Mutating a nanobody against a creatinase N-terminal domain-containing protein

The surface covered by this nanobody consisted largely of loops, with charged side chains and an exposed tryptophan, on a creatinase N-terminal domain-containing protein from Candidatus Kaiserbacteria. All structures and effects on binding here came from computation, not experiment.

Target sequence: MLLTTRTIPGAVLLAKGLNIHTLSVLRPNTVEYLAGSAVGIKIYEIGGVKFWRHVRYQDEAPLYQHIFSSIRHFRYGFALVVKQGKYFHIDPTGKAVYRWRFIDATDVRSDGMSLVQHPKMVGWHRFHVPSGCFADDWSNKK

Starting nanobody: QVQLQESGGGLVQAGGSLRLSCAASGNISSLRPMGWYRQAPGKEREFVAAISSNGFTDYADSVKGRFTISRDNAKNTVYLQMNSLKPEDTAVYYCASLNNDYWGQGTQVTVSS

A model of the two together, with the target as the first chain:
């Protein structure tokens, strides 16, 4: 996958095939876009604290007002974000899709699934992001 | 940092088998789920299989029962055993960290009828 970045004066950096970890090392006020996407990620720094928002390509207007400590690009309609050390997914309006909060998670796959870790569950589990449900957690209980 | 390199692709007849390898630089056993995606010409990249550091595996419905993902932590390598191959499996196969932090460059698999 090839990522491209378009910047406004004072912003820096191309990101090619890079992830949110790479974005966290970018300078403040940089914007990164996936190729062909009208939504990018802008990095802000206030008082030495970095935060991230999704922004429109044309004018860098934020899609929502609240902030996250880390975000990923939208994939299949959802984006993985981190707030207060917890992972979860948001929709394009910036709203959490479910109330679960995870200690680690993946981007959404083409089948709507993410792999997630929860502190009360051992290992990784399939989670259906659009419905906000674990795929296989209760189906076999009696 | 993790860098990923795929190998094992090639041309194979329908019904045949291939084994793909993904060599990782760095320690992949303790951190993140690894997996395989594929992209056929003119299509979006799609999920194929995943394996967690503790051995949990998951598969796309289209490959379940035919493909097996495994890992060898001593060799820092993830494998995809592909059996009963179909022309529809023709694609470039990518190894990835499943949080999509790191991607390989891809290996071509072509299944002829």
């Amino acid at each position: 996958m090839l990522l491209t970045t378009r910047t406004i004066p004072g912003a820096v950096l191309l990101a090619k095939g890079l992830n949110i970890h790479t974005l966290s090392v970018l300078r403040p006020n940089t914007v990164e876009y996936l190729a062909g996407s009208a939504v990018g990620i802008k990095i802000y720094e206030i008082g030495g604290v970095k935060f991230w928002r999704h922004v429109r390509y044309q004018d860098e207007a934020p899609l929502y007002q609240h902030i996250f400590s880390s975000i990923r690009h939208f994939r299949y309609g959802f984006a993985l974000v981190v707030k207060q050390g917890k992972y979860f997914h948001i929709d394009p309006t910036g709203k959490a899709v479910y109330r679960w909060r995870f200690i680690d998670a993946t981007d959404v796959r083409s089948d709507g699934m993410s792999l997630v870790q929860h502190p009360k569950m051992v290992g990784w589990h399939r989670f259906h992001v659009p419905s906000g449900c674990f795929a296989d957690d209760w189906s076999n209980k009696k | 940092q993790v860098q990923l390199q795929e190998s094992g692709g090639g041309l194979v007849q329908a019904g045949g088998s291939l084994r793909l390898s993904c060599a990782a630089s760095g320690n992949i056993s303790s951190l993140r789920p690894m997996g395989w995606y594929r992209q056929a010409p003119g299509k979006e990249r799609e999920f194929v299989a995943a394996i967690s550091s503790n051995g949990f595996t998951d598969y796309a419905d289209s490959v379940k029962g035919r493909f097996t993902i495994s890992r060898d932590n001593a060799k820092n390598t993830v494998y995809l055993q592909m059996n009963s191959l179909k022309p529809e499996d023709t694609a470039v196969y990518y190894c990835a960290s499943l949080n999509n932090d790191y991607w390989g460059q891809g290996t071509q698999v072509t299944v002829s009828s």

Numbering runs sequentially along each chain rather than following an antibody scheme. Mutations are always in the nanobody, and each variant was compared with the parent sequence, meaning the best design up to that point.

1. Leu31Glu + Ser52Gln. Leu31 in CDR1 grazed the target's Trp124, and Ser52 in CDR2 packed against it. The pair was predicted to be detrimental to binding. No reliable pose emerged; a new charge or a longer side chain beside the indole may have fitted poorly.

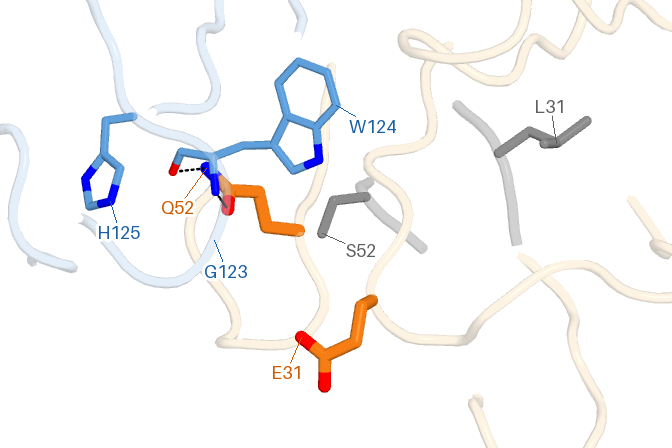
Leu31Glu + Ser52Gln near target Gly123, Trp124 and His125, with old side chains gray, new ones orange and target residues blue. Dashes in these pictures mark polar contacts in a single prediction; the text goes by what most predictions agree on, which may be fewer bonds.

2. Pro33Ala + Asn99Asp. Pro33 in CDR1 rested on target Trp124, while Asn99 in CDR3 hydrogen-bonded through its backbone to target Arg72. With these mutations, the nanobody became a weaker predicted binder. Its placement was uncertain. Alanine offers less packing surface than proline, though either change could have been responsible.

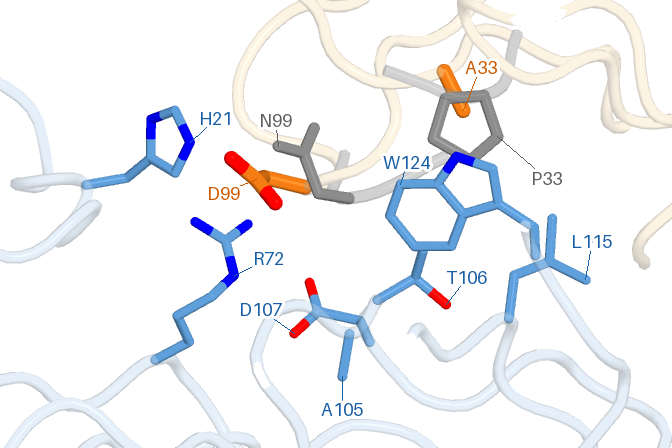
Pro33Ala + Asn99Asp with target Arg72, Thr106 and Trp124.

3. Ser52Ala + Asn54Asp. In CDR2, Ser52 lay against target Trp124 and Asn54 only brushed target Gly123. Together, the mutations appeared to favor binding in the model, and this became the parent sequence. Ala52 kept the packing, Asp54 hydrogen-bonded to the Trp124 backbone, and the nanobody's Pro33 gained contact with target Thr106. A carboxylate is a good acceptor for a backbone NH, which may have helped anchor the loop.

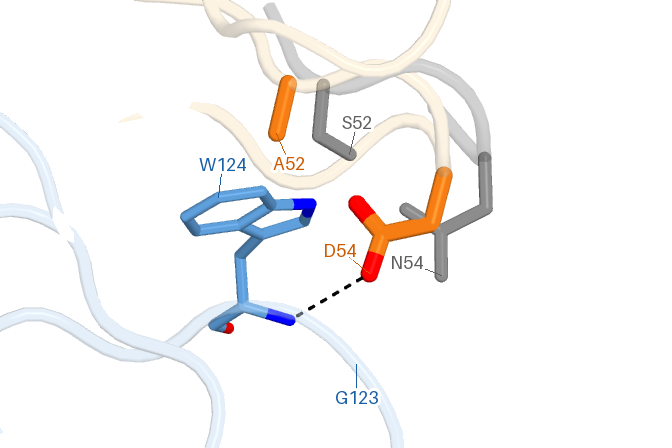
Ser52Ala + Asn54Asp beside target Gly123 and Trp124.

4. Asn99Ser + Asn100Ile. Both CDR3 asparagines lightly touched target Arg72, and Asn99 also skimmed Ala105 and Thr106. For predicted binding, the pair was roughly neutral, so the parent stayed. The pose shifted: Ser99 made a backbone hydrogen bond to Arg72, while Ile100 made little contact. Hydrogen bonds gained elsewhere may have offset losses that included the salt bridge from nanobody Asp101 to Arg72.

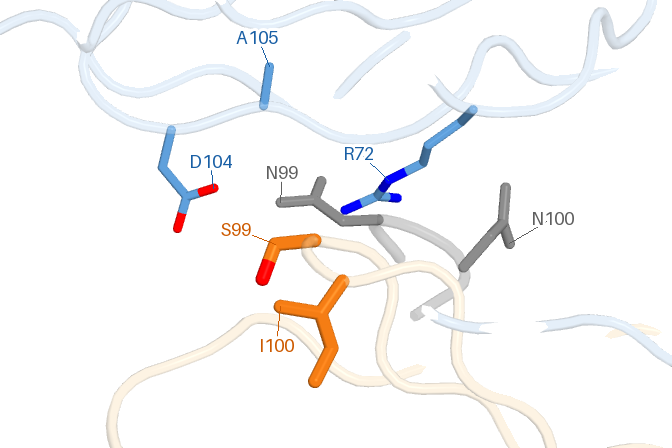
Asn99Ser + Asn100Ile near target Arg72, Asp104 and Ala105, with the parent overlaid on the variant's pose.

5. Asp58Tyr + Asn99Ser. Asp58 in CDR2 formed salt bridges with target Arg109 and Arg126, whereas Asn99 had only glancing contacts. The nanobody became a much weaker predicted binder, with no dependable pose. Since Ser99 had been tolerated in variant 4, losing the charge between two arginines was the likelier cause.

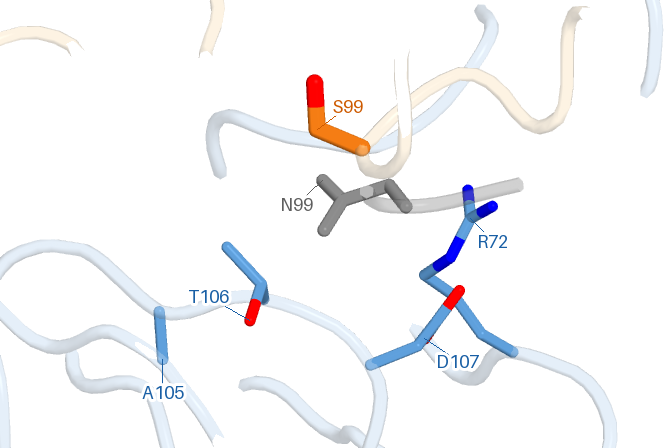
Asn99Ser near target Arg72, Ala105, Thr106 and Asp107, overlaid on the parent's pose.

6. Asp54Asn + Asn99Arg. Asp54 bonded to the backbone of target Trp124, and Asn99 sat loosely by target Arg72. The combination appeared to disfavor modelled binding. Asn54 lost the hydrogen bond, and Arg99 formed a salt bridge with target Asp104 but pressed against the like-charged Arg72. The lost bond, the repulsion or both may have outweighed the new bridge.

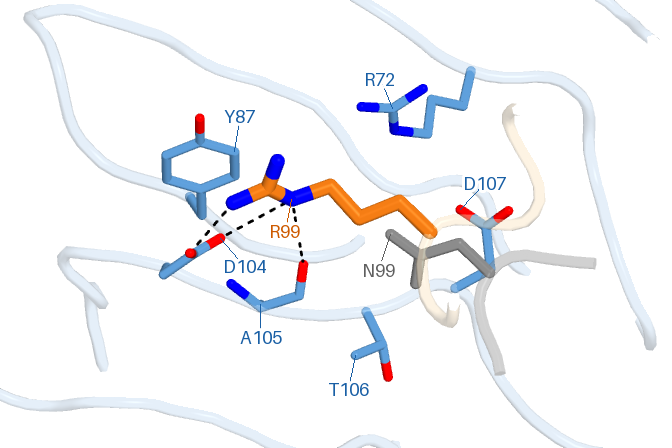
Asn99Arg among target Arg72, Tyr87, Asp104 and Asp107.

7. Phe56Leu + Asn100Thr. Phe56 in CDR2 made marginal contact with target Leu115, Trp124, Arg126 and Asp136, as Asn100 did with Arg72. The pair was computed to be beneficial and was carried forward. In a shifted pose, Leu56 packed on target Trp124 and His125, and Thr100 made a backbone hydrogen bond to target Arg75. Leucine may have nestled where the rigid ring could not, although CDR3 gained contacts too.

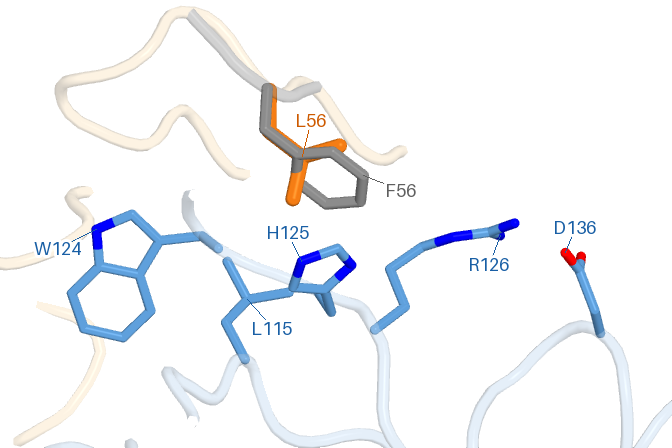
Phe56Leu with target Leu115, Trp124, His125, Arg126 and Asp136.

8. Pro33Lys + Leu56Met. Pro33 now packed against target Thr106, Leu115 and Trp124, and Leu56 against Trp124 and His125. Once both were replaced, predicted binding became far weaker. The complex could not be modelled confidently. Lysine's charge on a largely nonpolar patch seemed a bigger liability than the conservative methionine.

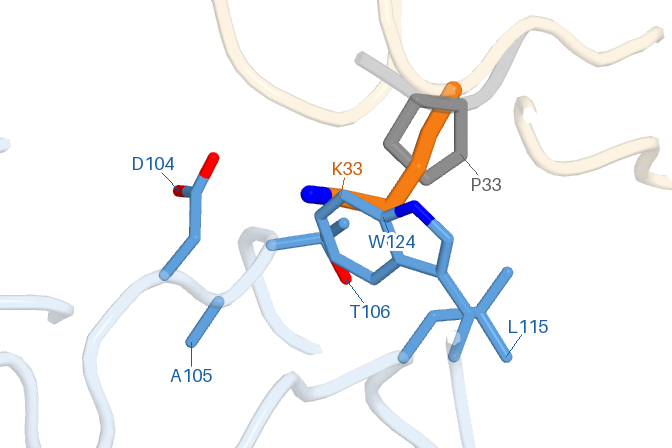
Pro33Lys near target Thr106, Leu115 and Trp124, overlaid on the parent's pose.

9. Pro33Ile + Ala52Val. Both original residues leaned on target Trp124. Taken together, the mutations appeared to disfavor binding strongly in the prediction. No clear pose was found, perhaps because enlarging two side chains against the same indole crowded it.

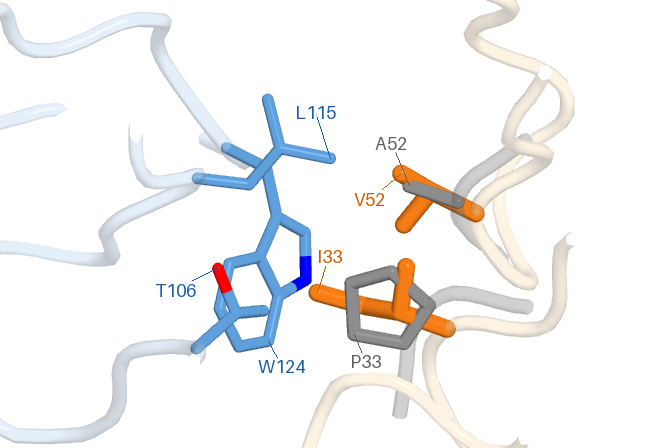
Pro33Ile + Ala52Val around target Thr106, Leu115 and Trp124.

10. Asp58Asn + Thr100Val. Asp58 paired with target Arg109 and Arg126, and the Thr100 backbone bonded to target Arg75. These mutations were predicted to be highly detrimental, leaving no trustworthy pose. Both roughly preserved shape, and valine retains the same backbone groups, so suspicion fell mainly on the missing charge at 58.

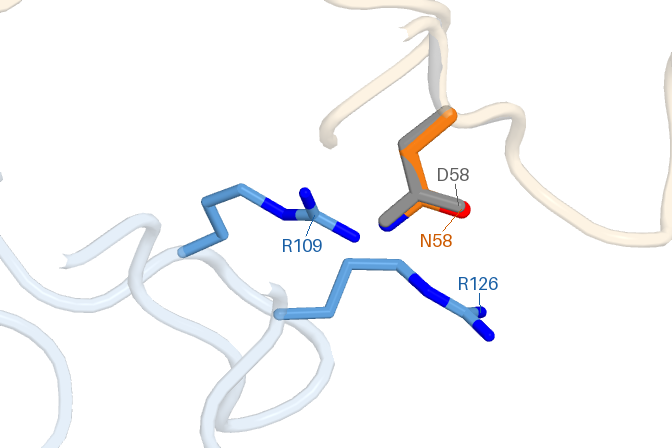
Asp58Asn beside target Arg109 and Arg126, overlaid on the parent's pose.

11. Ser30Arg + Pro33Val. Ser30 in CDR1 had no consistent target contact, while Pro33 lay on target Thr106, Leu115 and Trp124. The nanobody became a tighter predicted binder, and this variant took over as parent. Arg30 hydrogen-bonded to target Tyr87, and Val33 kept the packing on Thr106 and Trp124. The pose shifted, with nanobody Arg32 settling onto Trp124 and CDR3 exchanging several contacts. Arginine's reach and valine's compact shape could both have contributed.

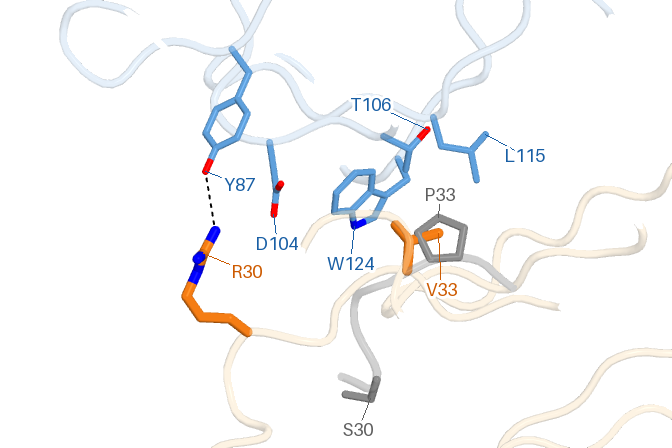
Ser30Arg + Pro33Val with target Tyr87, Asp104, Thr106 and Trp124.

12. Asp58Tyr + Tyr102Thr. Asp58 still bridged the two target arginines, and Tyr102 in CDR3 packed on target His21. In the model, the pair appeared to disfavor binding heavily. No convincing pose remained, as with the earlier replacements of Asp58, though losing the ring against His21 may have added to the cost.

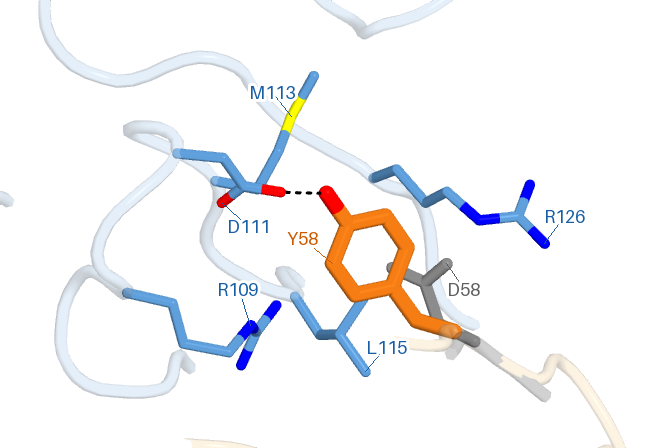
Asp58Tyr near target Arg109, Asp111 and Arg126.

13. Arg32Asn + Thr100Asp. Arg32 in CDR1 formed a salt bridge with target Asp104 and lay against Trp124; Thr100 by now only grazed target His21 and Arg72. For computed binding, the pair was severely detrimental. The nanobody moved, neither new residue held a steady contact, and its Asp58 lost the bridge to target Arg126. Asparagine probably lacked the length and charge to replace arginine.

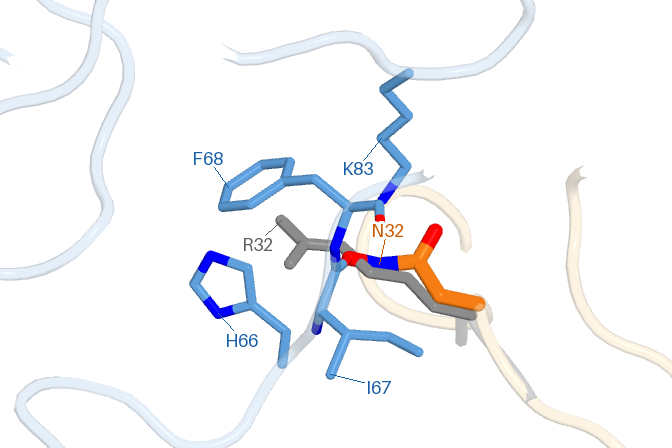
Arg32Asn with target His66, Ile67, Phe68 and Lys83, with the parent overlaid on the variant's pose.

14. Asp54Trp + Tyr102His. Asp54 packed on target Gly123 and Trp124 and bonded to the latter's backbone, while Tyr102 rested on target His21. The result was a much weaker predicted binder without a well-defined pose. Tryptophan's bulk and inability to accept that hydrogen bond offered one explanation, but His102 was not tested separately.

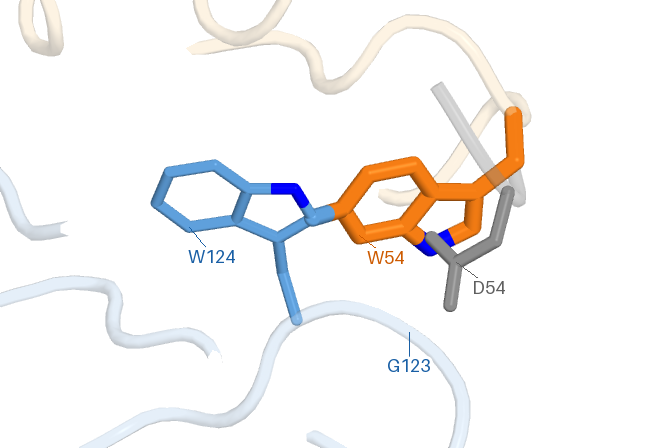
Asp54Trp beside target Gly123 and Trp124.

15. Val33Trp + Asn99Asp. Val33 sat against target Thr106 and Trp124, and Asn99 hydrogen-bonded to target Asp104 and, through its backbone, to Arg72. The mutations appeared to disfavor predicted binding sharply. The pose was unresolved: tryptophan may have been too large, and Asp99 could have repelled Asp104.

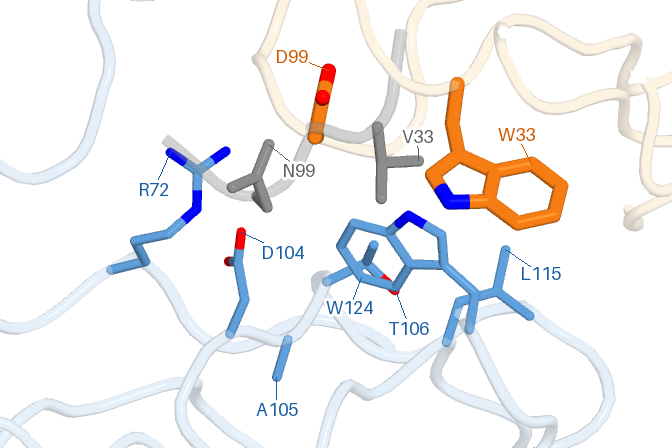
Val33Trp + Asn99Asp with target Arg72, Asp104, Thr106 and Trp124.

16. Arg32Lys + Thr100Asn. Arg32 engaged target Asp104 and Trp124, while Thr100 was only lightly involved. This pair was predicted to be detrimental. Lys32 still packed on Trp124 but lost the salt bridge, and Asn100 merely brushed target Arg72. Positive charge alone was apparently insufficient, perhaps because spanning both partners took arginine's longer, flat-ended side chain.

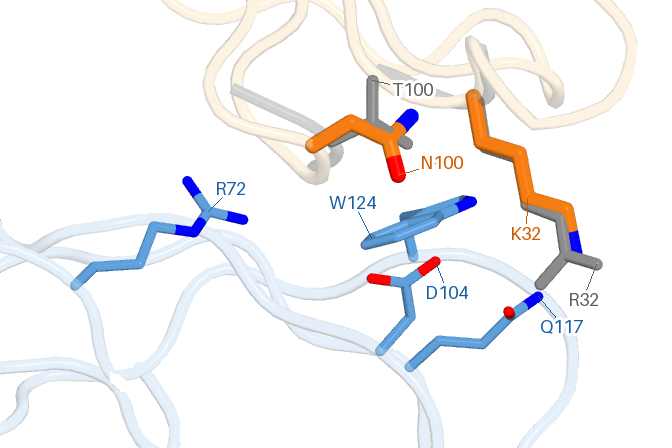
Arg32Lys + Thr100Asn near target Arg72, Asp104, Gln117 and Trp124.

The best design was variant 11, carrying Ser30Arg + Pro33Val + Ser52Ala + Asn54Asp + Phe56Leu + Asn100Thr. It had a confidently modelled interface and was predicted to bind far better than the starting nanobody.

Final nanobody: QVQLQESGGGLVQAGGSLRLSCAASGNISRLRVMGWYRQAPGKEREFVAAIASDGLTDYADSVKGRFTISRDNAKNTVYLQMNSLKPEDTAVYYCASLNTDYWGQGTQVTVSS

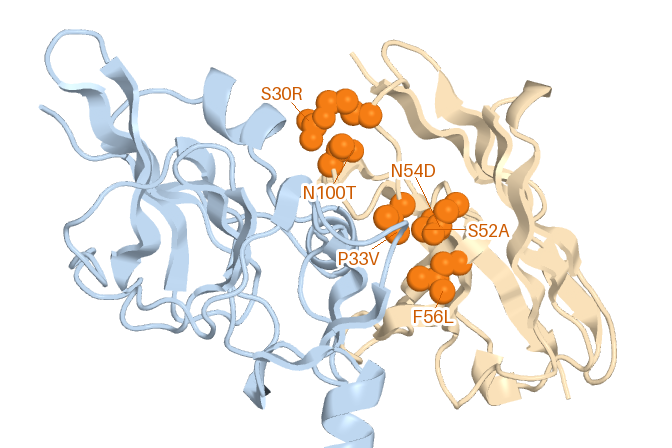
The whole final complex, with the target pale blue, the nanobody pale orange and side chains that differ from the start as orange spheres.

Because mutations came in pairs, preferences at single positions remained inferences. Above all, the predictions favored a snug fit around target Trp124, using a compact nonpolar residue at nanobody position 33, a small one at 52, leucine at 56 and aspartate at 54 to meet the target backbone. They also favored Asp58 facing target Arg109 and Arg126, Arg32 facing target Asp104, and Arg30 reaching target Tyr87. In CDR3, they favored a neutral polar residue at 99 and retaining Tyr102 against target His21. The changes to avoid, by the same predictions, were removing the charge at 58, shortening Arg32, putting either charge at 99, and adding much bulk at 33, 52 or 54.